# A helical minibinder against a class II aldolase family protein

The target was a class II aldolase/adducin family protein from Methylococcaceae, possibly a single domain of it. Its site combined a stretch of strand with several loops, faced by two helices of an 88-residue minibinder.

Target sequence: MPDKKPPSPSPLAEGVTQFELDFNEAPPLEETLFSALNGWRRILYQRGLNGCDPARYGGLAYGNVSQRIGSGFTISGTQTGGIADLSARHYSMVSAFDIESNRVIAHGPLPPSSEAMTHGAAYQAHPDIQVVLHAHAPVIWQNADALDLQITGAEIGYGTPAMARAIGRFLSQDPFSVLVMGGHEDGVIATGKTPADAAHRLLDTLARALALAPKNP

Starting binder: GYSPEELREMIEETEELIEALKEAQRAVRKALNIANEFREKYHGKMKSEEIKEAYRETDYALQFAYDSLTLAIMYAKRLLRELKEALS

Predicted starting complex, target first:
């Protein structure tokens, strides 16, 4: 009779889903570090691309935006997607991150978005990427193939190092694009050289997606 | 105001709260790892809409719990800092 040991849980994956956060609360960031980004973030909120819908995503607030600052980036804080107008107290500064150890170092008035590692992977993929916008856009997500957009694998979950690596691989080849997060319901990422550039790219893609579905009877 | 002895007691209780919150967050992170492994193994095998929805709701609830504990720890640390400043 062969002895069949139960498989051990994998010890490799202690950081498989959520990054370890080294966070130090600090005063709000200078307005210039986020003001232009925040203007466009307000547009995304008004269009439902950032937000909170009690009937969707388990009621989680969705969407987060970031901008490169030196060797780090400023990013909207955790659970801020449903706030109509963000202020300095809603932005965090990520000073360091490491995908392999799944660790983020940040400071500011709020902890960074739980998707901060994915934003970091984008900045690591190409030095010219200055802005990353994450939104939920069902019509883009559902029409990703027809729009000829790169799509991450459906098995790759939200907030994982695997998502960060997949996003980084696409952006290393095409740094200014709209990507579809196949394993993250309705999730898209848009990158750009400026807040306006990233936002225009996202909104153009949204318009193209809406044109593919011209009416719903 | 509070006496120094009252402040020291509040500081100790806040430190205990912070440790309890960190312990809870580690447990939720473990649950998230299990849920993620479930997704990786079974995502293409879930044919029932009821099962798919139950999984999605579980995953969303776990993500929300994790994020809420991050905020709770930050606010508890802020409380600790304010108490220590009041004592000094």
């Amino acid at each position: 009779m062969p002895d069949k040991k139960p498989p051990s849980p994998s010890p490799l994956a202690e950081g498989v889903t959520q990054f370890e956060l080294d966070f130090n609360e600090a005063p709000p960031l200078e307005e210039t570090l986020f003001s232009a980004l925040n203007g466009w973030r307000r547009i995304l909120y008004q269009r439902g691309l950032n937000g909170c819908d009690p009937a969707r995503y388990g009621g989680l607030a969705y969407g987060n935006v970031s901008q490169r600052i030196g060797s780090g980036f400023t990013i909207s804080g955790t659970q801020t997607g449903g706030i109509a107008d963000l202020s300095a107290r809603h932005y965090s500064m990520v000073s360091a991150f490491d995908i392999e150890s799944n660790r983020v170092i940040a400071h500011g008035p709020l902890p960074p978005s739980s998707e901060a590692m994915t934003h970091g992977a984008a900045y690591q993929a190409h030095p010219d990427i200055q802005v990353v916008l994450h939104a939920h856009a069902p019509v883009i997500w559902q029409n990703a193939d027809a729009l000829d957009l790169q799509i991450t694998g459906a098995e790759i979950g939200y907030g994982t190092p695997a998502m960060a690596r997949a996003i980084g691989r696409f952006l290393s080849q095409d740094p200014f694009s709209v990507l579809v997060m196949g394993g993250h319901e309705d999730g898209v990422i848009a990158t750009g050289k400026t807040p306006a550039d990233a936002a225009h790219r996202l909104l153009d893609t949204l318009a193209r997606a809406l044109a593919l579905a011209p009416k719903n009877p | 105001g509070y006496s120094p002895e009252e402040l020291r007691e509040m500081i100790e209780e806040t430190e205990e709260l912070i440790e309890a919150l960190k312990e809870a967050q580690r447990a939720v992170r473990k649950a998230l790892n299990i849920a993620n492994e479930f997704r990786e193994k079974y995502h293409g095998k879930m044919k029932s809409e009821e099962i798919k929805e139950a999984y999605r709701e579980t995953d969303y609830a776990l993500q929300f719990a994790y994020d809420s504990l991050t905020l709770a720890i930050m606010y508890a640390k802020r409380l600790l800092r304010e108490l220590k400043e009041a004592l000094s």

A script chose the mutations, making each candidate from the best design so far, the incumbent. Every structure and every verdict on binding came from computation, not measurement.

## The loops around target G183 and L60

The first candidate combined R39K+Y60L. Binder R39 hydrogen-bonded to the backbone of target A154 and G183, while binder Y60 lay against target Y57, G58 and L60 and hydrogen-bonded to E185. What the pair did, basically, was reduce predicted binding. Lysine kept the G183 bond but not the A154 bond, and leucine lost G58 and E185. Either loss could have mattered.

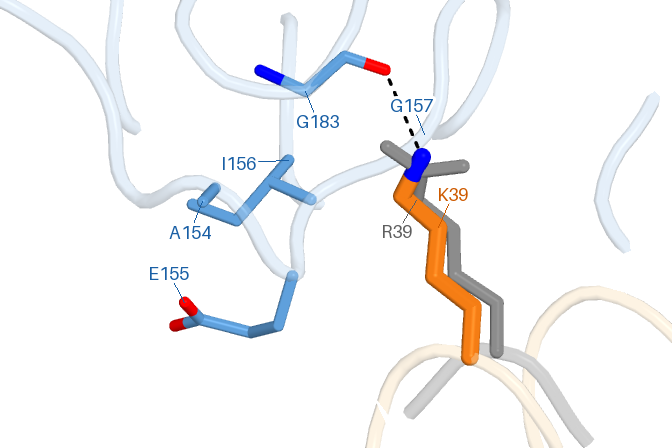
R39K near target A154, E155 and G183, with the old side chain gray, the new one orange and target residues blue. Only one of the repeated predictions is pictured each time, with dashes for its possible hydrogen bonds; the text counts only contacts that most of the models share.

F64Y added a hydroxyl to a binder ring resting on target L60. When it was introduced, predicted binding stayed about the same, and the incumbent remained. Tyrosine also reached target Q79, apparently to little benefit.

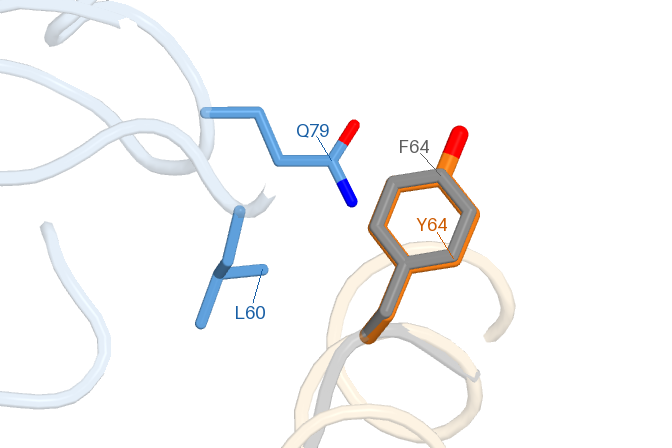
F64Y beside target L60 and Q79.

## Along the target's strand

In R29K+H43K, one lysine replaced an arginine that formed a salt bridge with target E20 and bonded to the Q18 backbone. The other replaced a histidine lying against target A154 and E155. Following these mutations, the complex showed severely impaired predicted binding, and the binder could not be placed reliably. Lysine may not have reproduced arginine's branched hydrogen bonding, though neither mutation was tested alone.

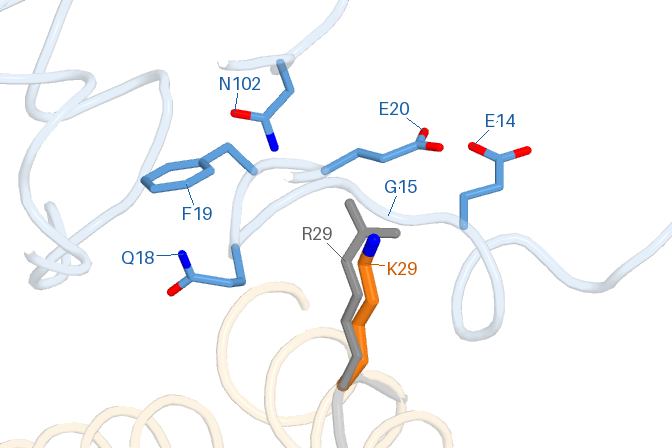
R29K near target Q18, F19 and E20.

M74V shortened a binder side chain touching target F23, L110 and P111. With it, the candidate ranked alongside the incumbent in predicted binding and was not kept. Valine lost L110 but retained F23 and P111, which seemed enough coverage of this hydrophobic patch.

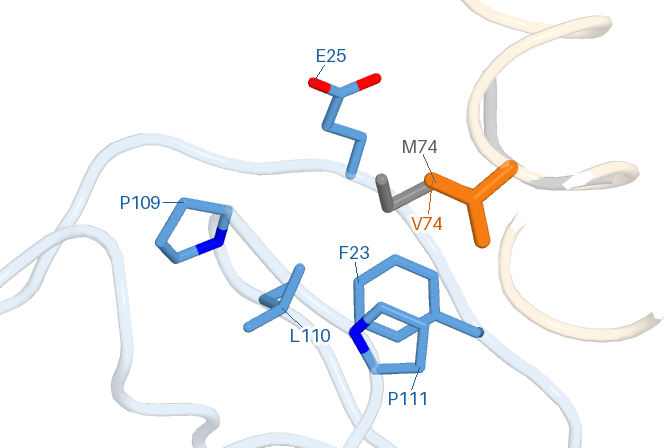
M74V beside target F23, L110 and P111.

R78Q neutralized a binder arginine that formed a salt bridge with target E25. Here's what it did: it sharply lowered predicted affinity. No trustworthy pose emerged. Glutamine is shorter and uncharged, so the missing charge pair was a plausible cause.

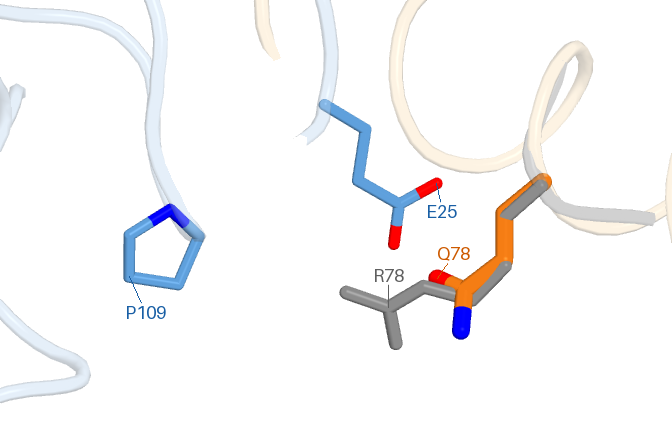
R78Q near target E25 and P109.

## The loops around target Y57 and Q79

Y60M+D67R replaced the binder tyrosine bonded to target E185 and reversed the charge of an aspartate touching target Q79. Predicted binding afterward was far worse than the incumbent's. Without a dependable model of the complex, the loss of the tyrosine could not be separated from the arrival of a long, positive side chain.

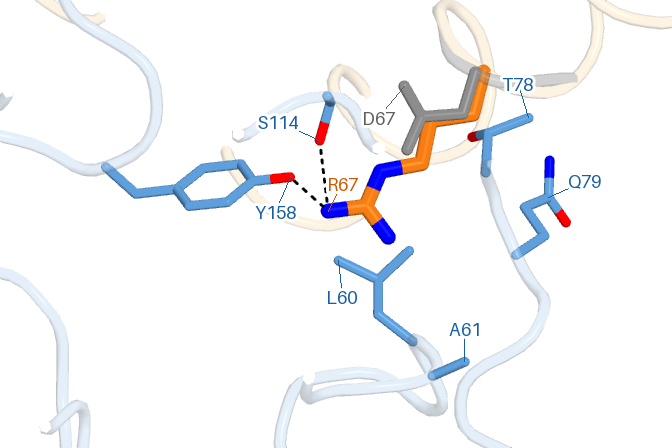
D67R among target T78, Q79, S114 and Y158.

R39F+Y60E changed the binder residues that bonded to the target's A154 and G183 backbone and its E185 side chain. The basic effect was to reduce predicted binding. Phenylalanine touched only target E155 and glutamate only target Y57, possibly also repelling E185. New contacts from binder N36 to target T17 and binder D67 to target T78 evidently did not compensate.

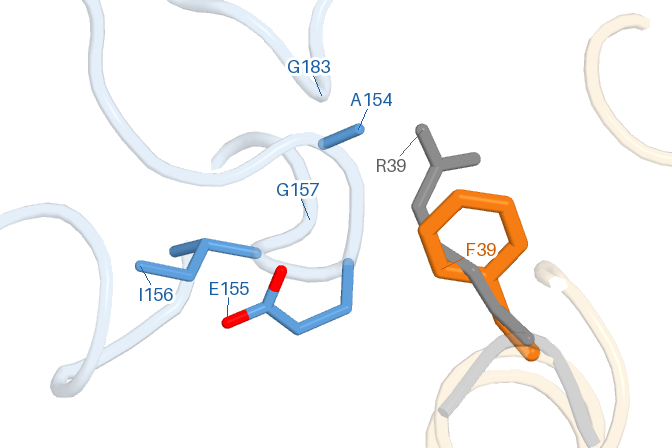
R39F near target A154, E155 and G183.

F64H put a smaller, more polar ring where phenylalanine met target L60. Once it was introduced, predicted binding improved, and this candidate became the incumbent. Histidine still touched L60, while binder N36 gained target T17 and binder Y60 lost target G58. A smaller side chain may have fitted more easily, but the contacts offered no clear explanation.

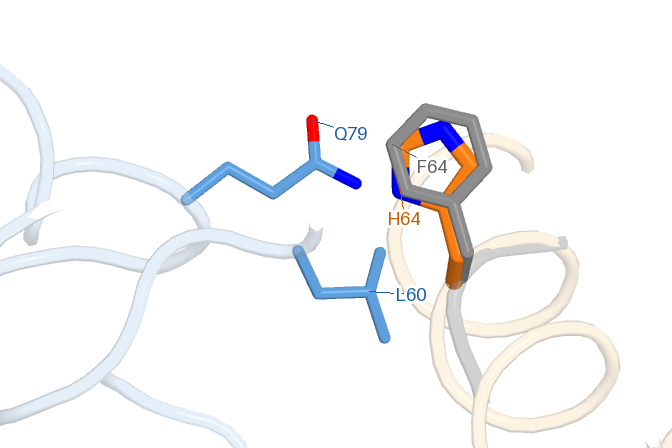
F64H beside target L60 and Q79.

## The acidic ends, target E25 and E155

R78Y put an aromatic ring in place of the binder arginine paired with target E25. Following the mutation, the modelled complex showed greatly impaired binding, with no reliable placement. Like glutamine, tyrosine lacks a positive charge, suggesting that bulk and polarity could not stand in for the salt bridge.

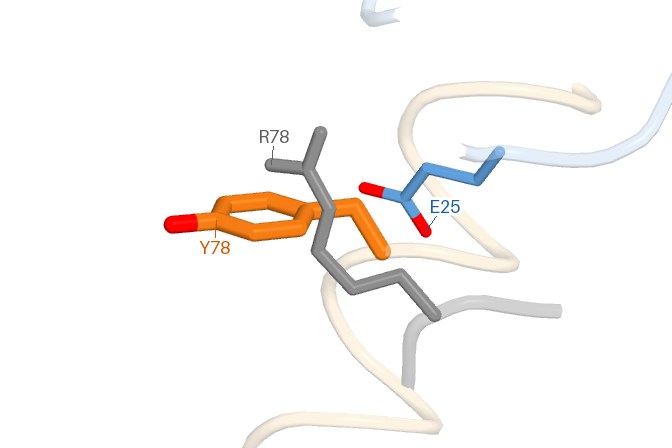
R78Y beside target E25.

H43A+D67W trimmed the binder histidine on target A154 and E155 and enlarged the aspartate beside target Q79. With both, the candidate ranked below the incumbent in predicted binding. Alanine kept only E155, while tryptophan bonded to target Q18 and pressed against Q18, F19 and S114. Binder N33 lost its bond to the target T17 backbone and other packing slipped, so the large ring may have shifted the binder, though H43A could also have contributed.

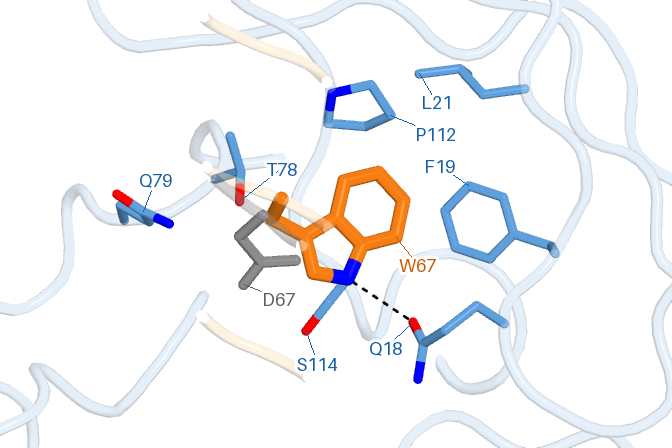
D67W among target Q18, F19, Q79 and S114.

H43R brought a positive charge to the binder position resting on target A154 and E155. Its effect was to lower predicted affinity. Arginine kept both neighbours and added a salt bridge to E155, so the contacts did not explain the drop. Immobilizing and desolvating a long side chain can cost more than a salt bridge returns.

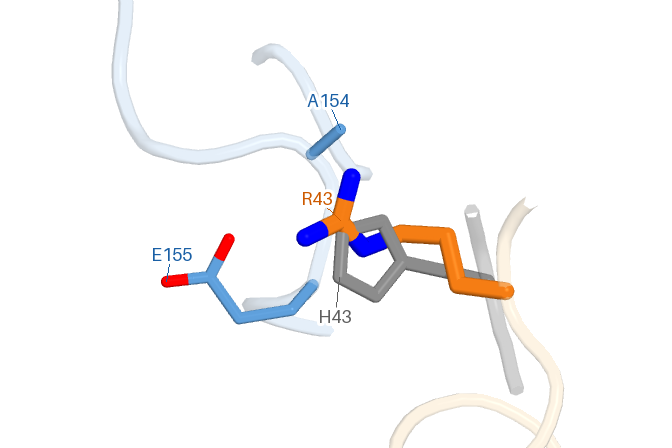
H43R beside target A154 and E155.

## Across the middle of the site

E40K+L71R changed a binder glutamate that only grazed target E155 and a leucine nestled against target T78, Q79 and P111. Predicted binding after the pair was worse than the incumbent's. Lysine remained peripheral, while arginine bonded to the T78 backbone but lost Q79 and P111. Lost nonpolar packing seemed the likelier cause, though it was not isolated.

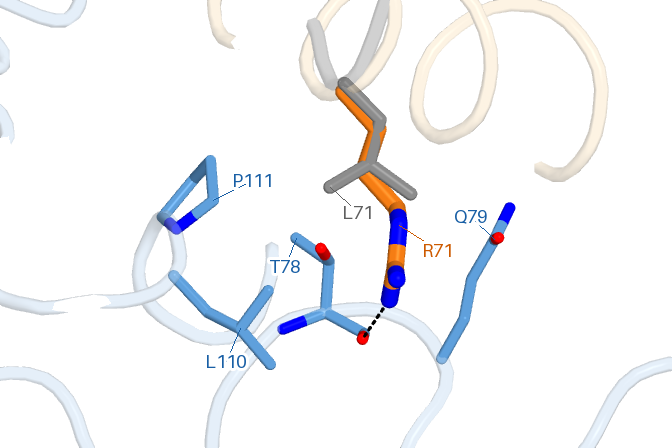
L71R near target T78, Q79 and P111.

Y60V shrank the binder tyrosine that touched target Y57 and L60 and bonded to E185. What it did was weaken predicted binding. Valine reached only target L60. This single mutation suggested that the ring and hydroxyl mattered, consistent with the earlier candidates carrying leucine, methionine or glutamate here.

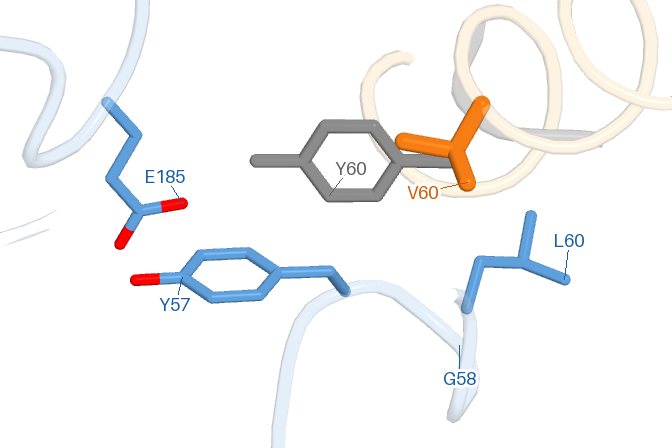
Y60V among target Y57, L60 and E185.

N36Q lengthened a binder amide lying against target T17. When it was introduced, predicted binding hardly changed, and asparagine stayed. Glutamine left T17 to touch target T160 and bond to the E155 backbone, apparently an even trade.

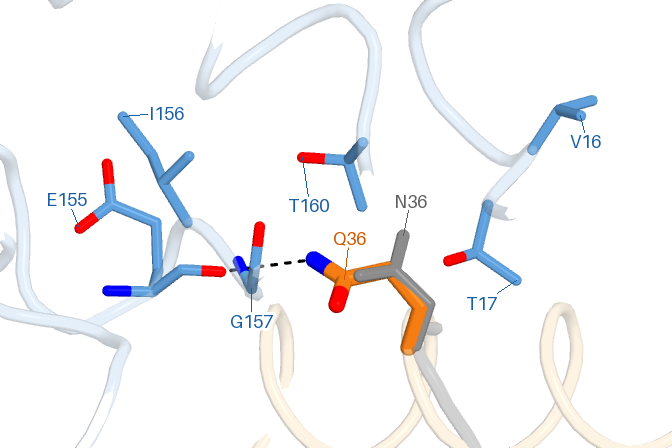
N36Q near target T17, E155 and T160.

## Target Q18 and the patch around F23

Y66F removed the hydroxyl from a binder tyrosine that, in the incumbent, rested on target Q18 and bonded to the F19 backbone. Following this mutation, the complex showed improved predicted binding, making it the new incumbent. Phenylalanine kept Q18, and binder R29 now bonded to the F19 backbone. That handover may have made the hydroxyl, a group costly to strip of water, unnecessary.

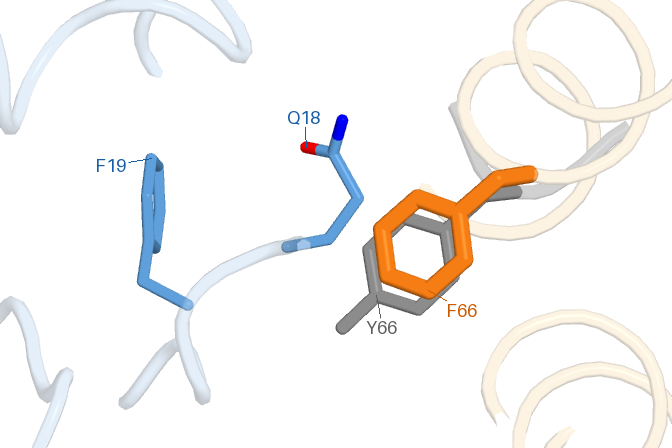
Y66F beside target Q18 and F19.

H64L+M74F changed the binder histidine on target L60 and the methionine on target F23, L110 and P111. With the pair, the candidate ranked above the incumbent in predicted binding and replaced it. Leucine kept L60, while phenylalanine held methionine's partners and added target E25 and P109. Binder D67 gained contact with target T78 and a bond to Q79, as binder S68 and L71 let go of Q79. Broader packing plausibly helped, but neither mutation could be credited alone.

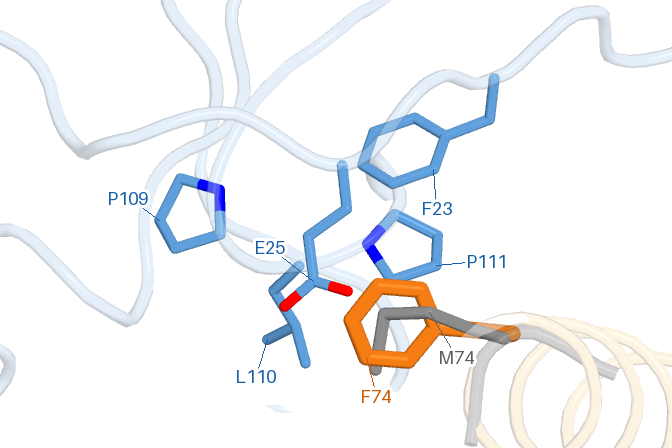
M74F among target F23, E25, P109, L110 and P111.

## The loops around target E185 and T78

R39Q+R56K replaced two binder arginines. R39 by then touched target E155 and G157 and bonded to the G183 backbone, while R56 scarcely reached target E185. Here's what the pair did: it left predicted affinity about unchanged, and was not carried forward. Glutamine bonded to the backbone of target A154 and G183, and lysine formed a salt bridge with E185. Hydrogen bonding may have mattered more than charge at binder position 39, unless the new bridge masked a loss.

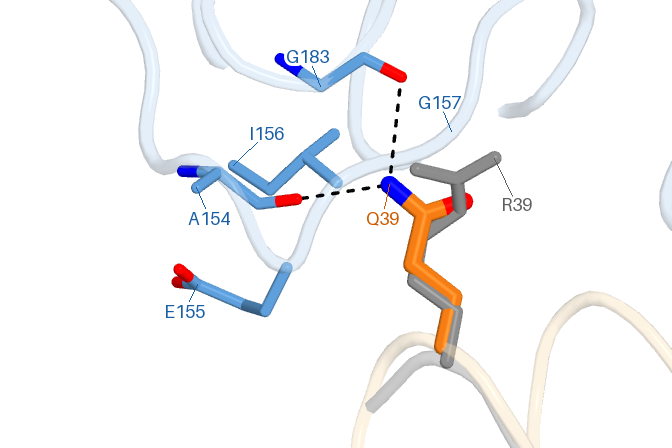
R39Q near target A154, E155 and G183.

L71V shortened the binder leucine lying against target T78 and P111. Predicted binding afterward was worse than the incumbent's. Valine lost P111 and only brushed target T78 and Q79, while binder D67 lost its T78 contact and Q79 bond. Together with the arginine variant, this suggested a need for both reach and nonpolar character.

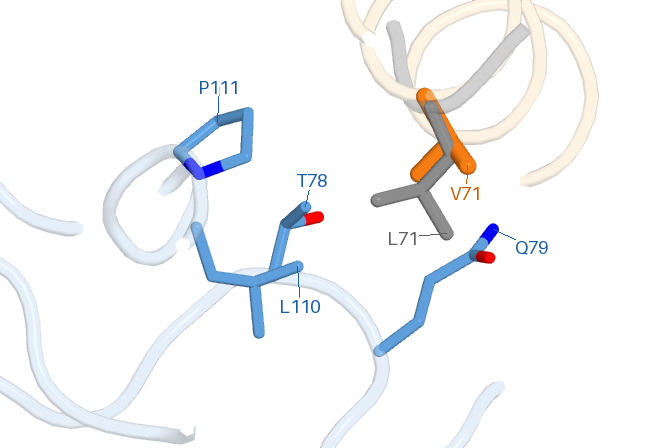
L71V near target T78, Q79 and P111.

## What this target wants from a binder

The best design carried F64L+Y66F+M74F, with position 64 having passed through histidine. Its predicted binding was far better than the starting design's, and its interface was modelled with confidence.

Final binder: GYSPEELREMIEETEELIEALKEAQRAVRKALNIANEFREKYHGKMKSEEIKEAYRETDYALQLAFDSLTLAIFYAKRLLRELKEALS

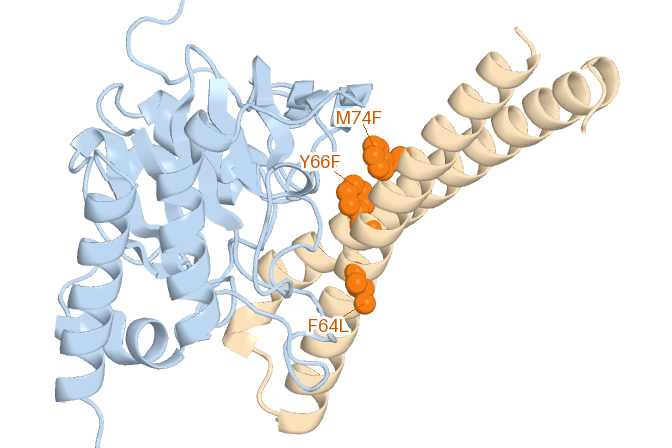
The final complex, with the target pale blue, the binder pale orange and side chains that differ from the start as orange spheres.

On the binder's second helix, the predictions favored arginine at 78 facing target E25, tyrosine at 60 spanning target Y57 and E185, and leucine at 71 against target T78 and P111. They preferred phenylalanine to tyrosine at 66, and rewarded leucine at 64 together with phenylalanine at 74.

On the first helix, the evidence came mostly from paired mutations. It favored keeping binder R29 beside target E20, histidine at 43, and a side chain at 39 able to donate hydrogen bonds to the target's backbone.

The changes to avoid, by these predictions, were removing the charge at binder position 78, shrinking 60 or 71, and putting arginine at 43. Bulky replacements for binder D67 also looked risky, although they were only tried alongside other mutations.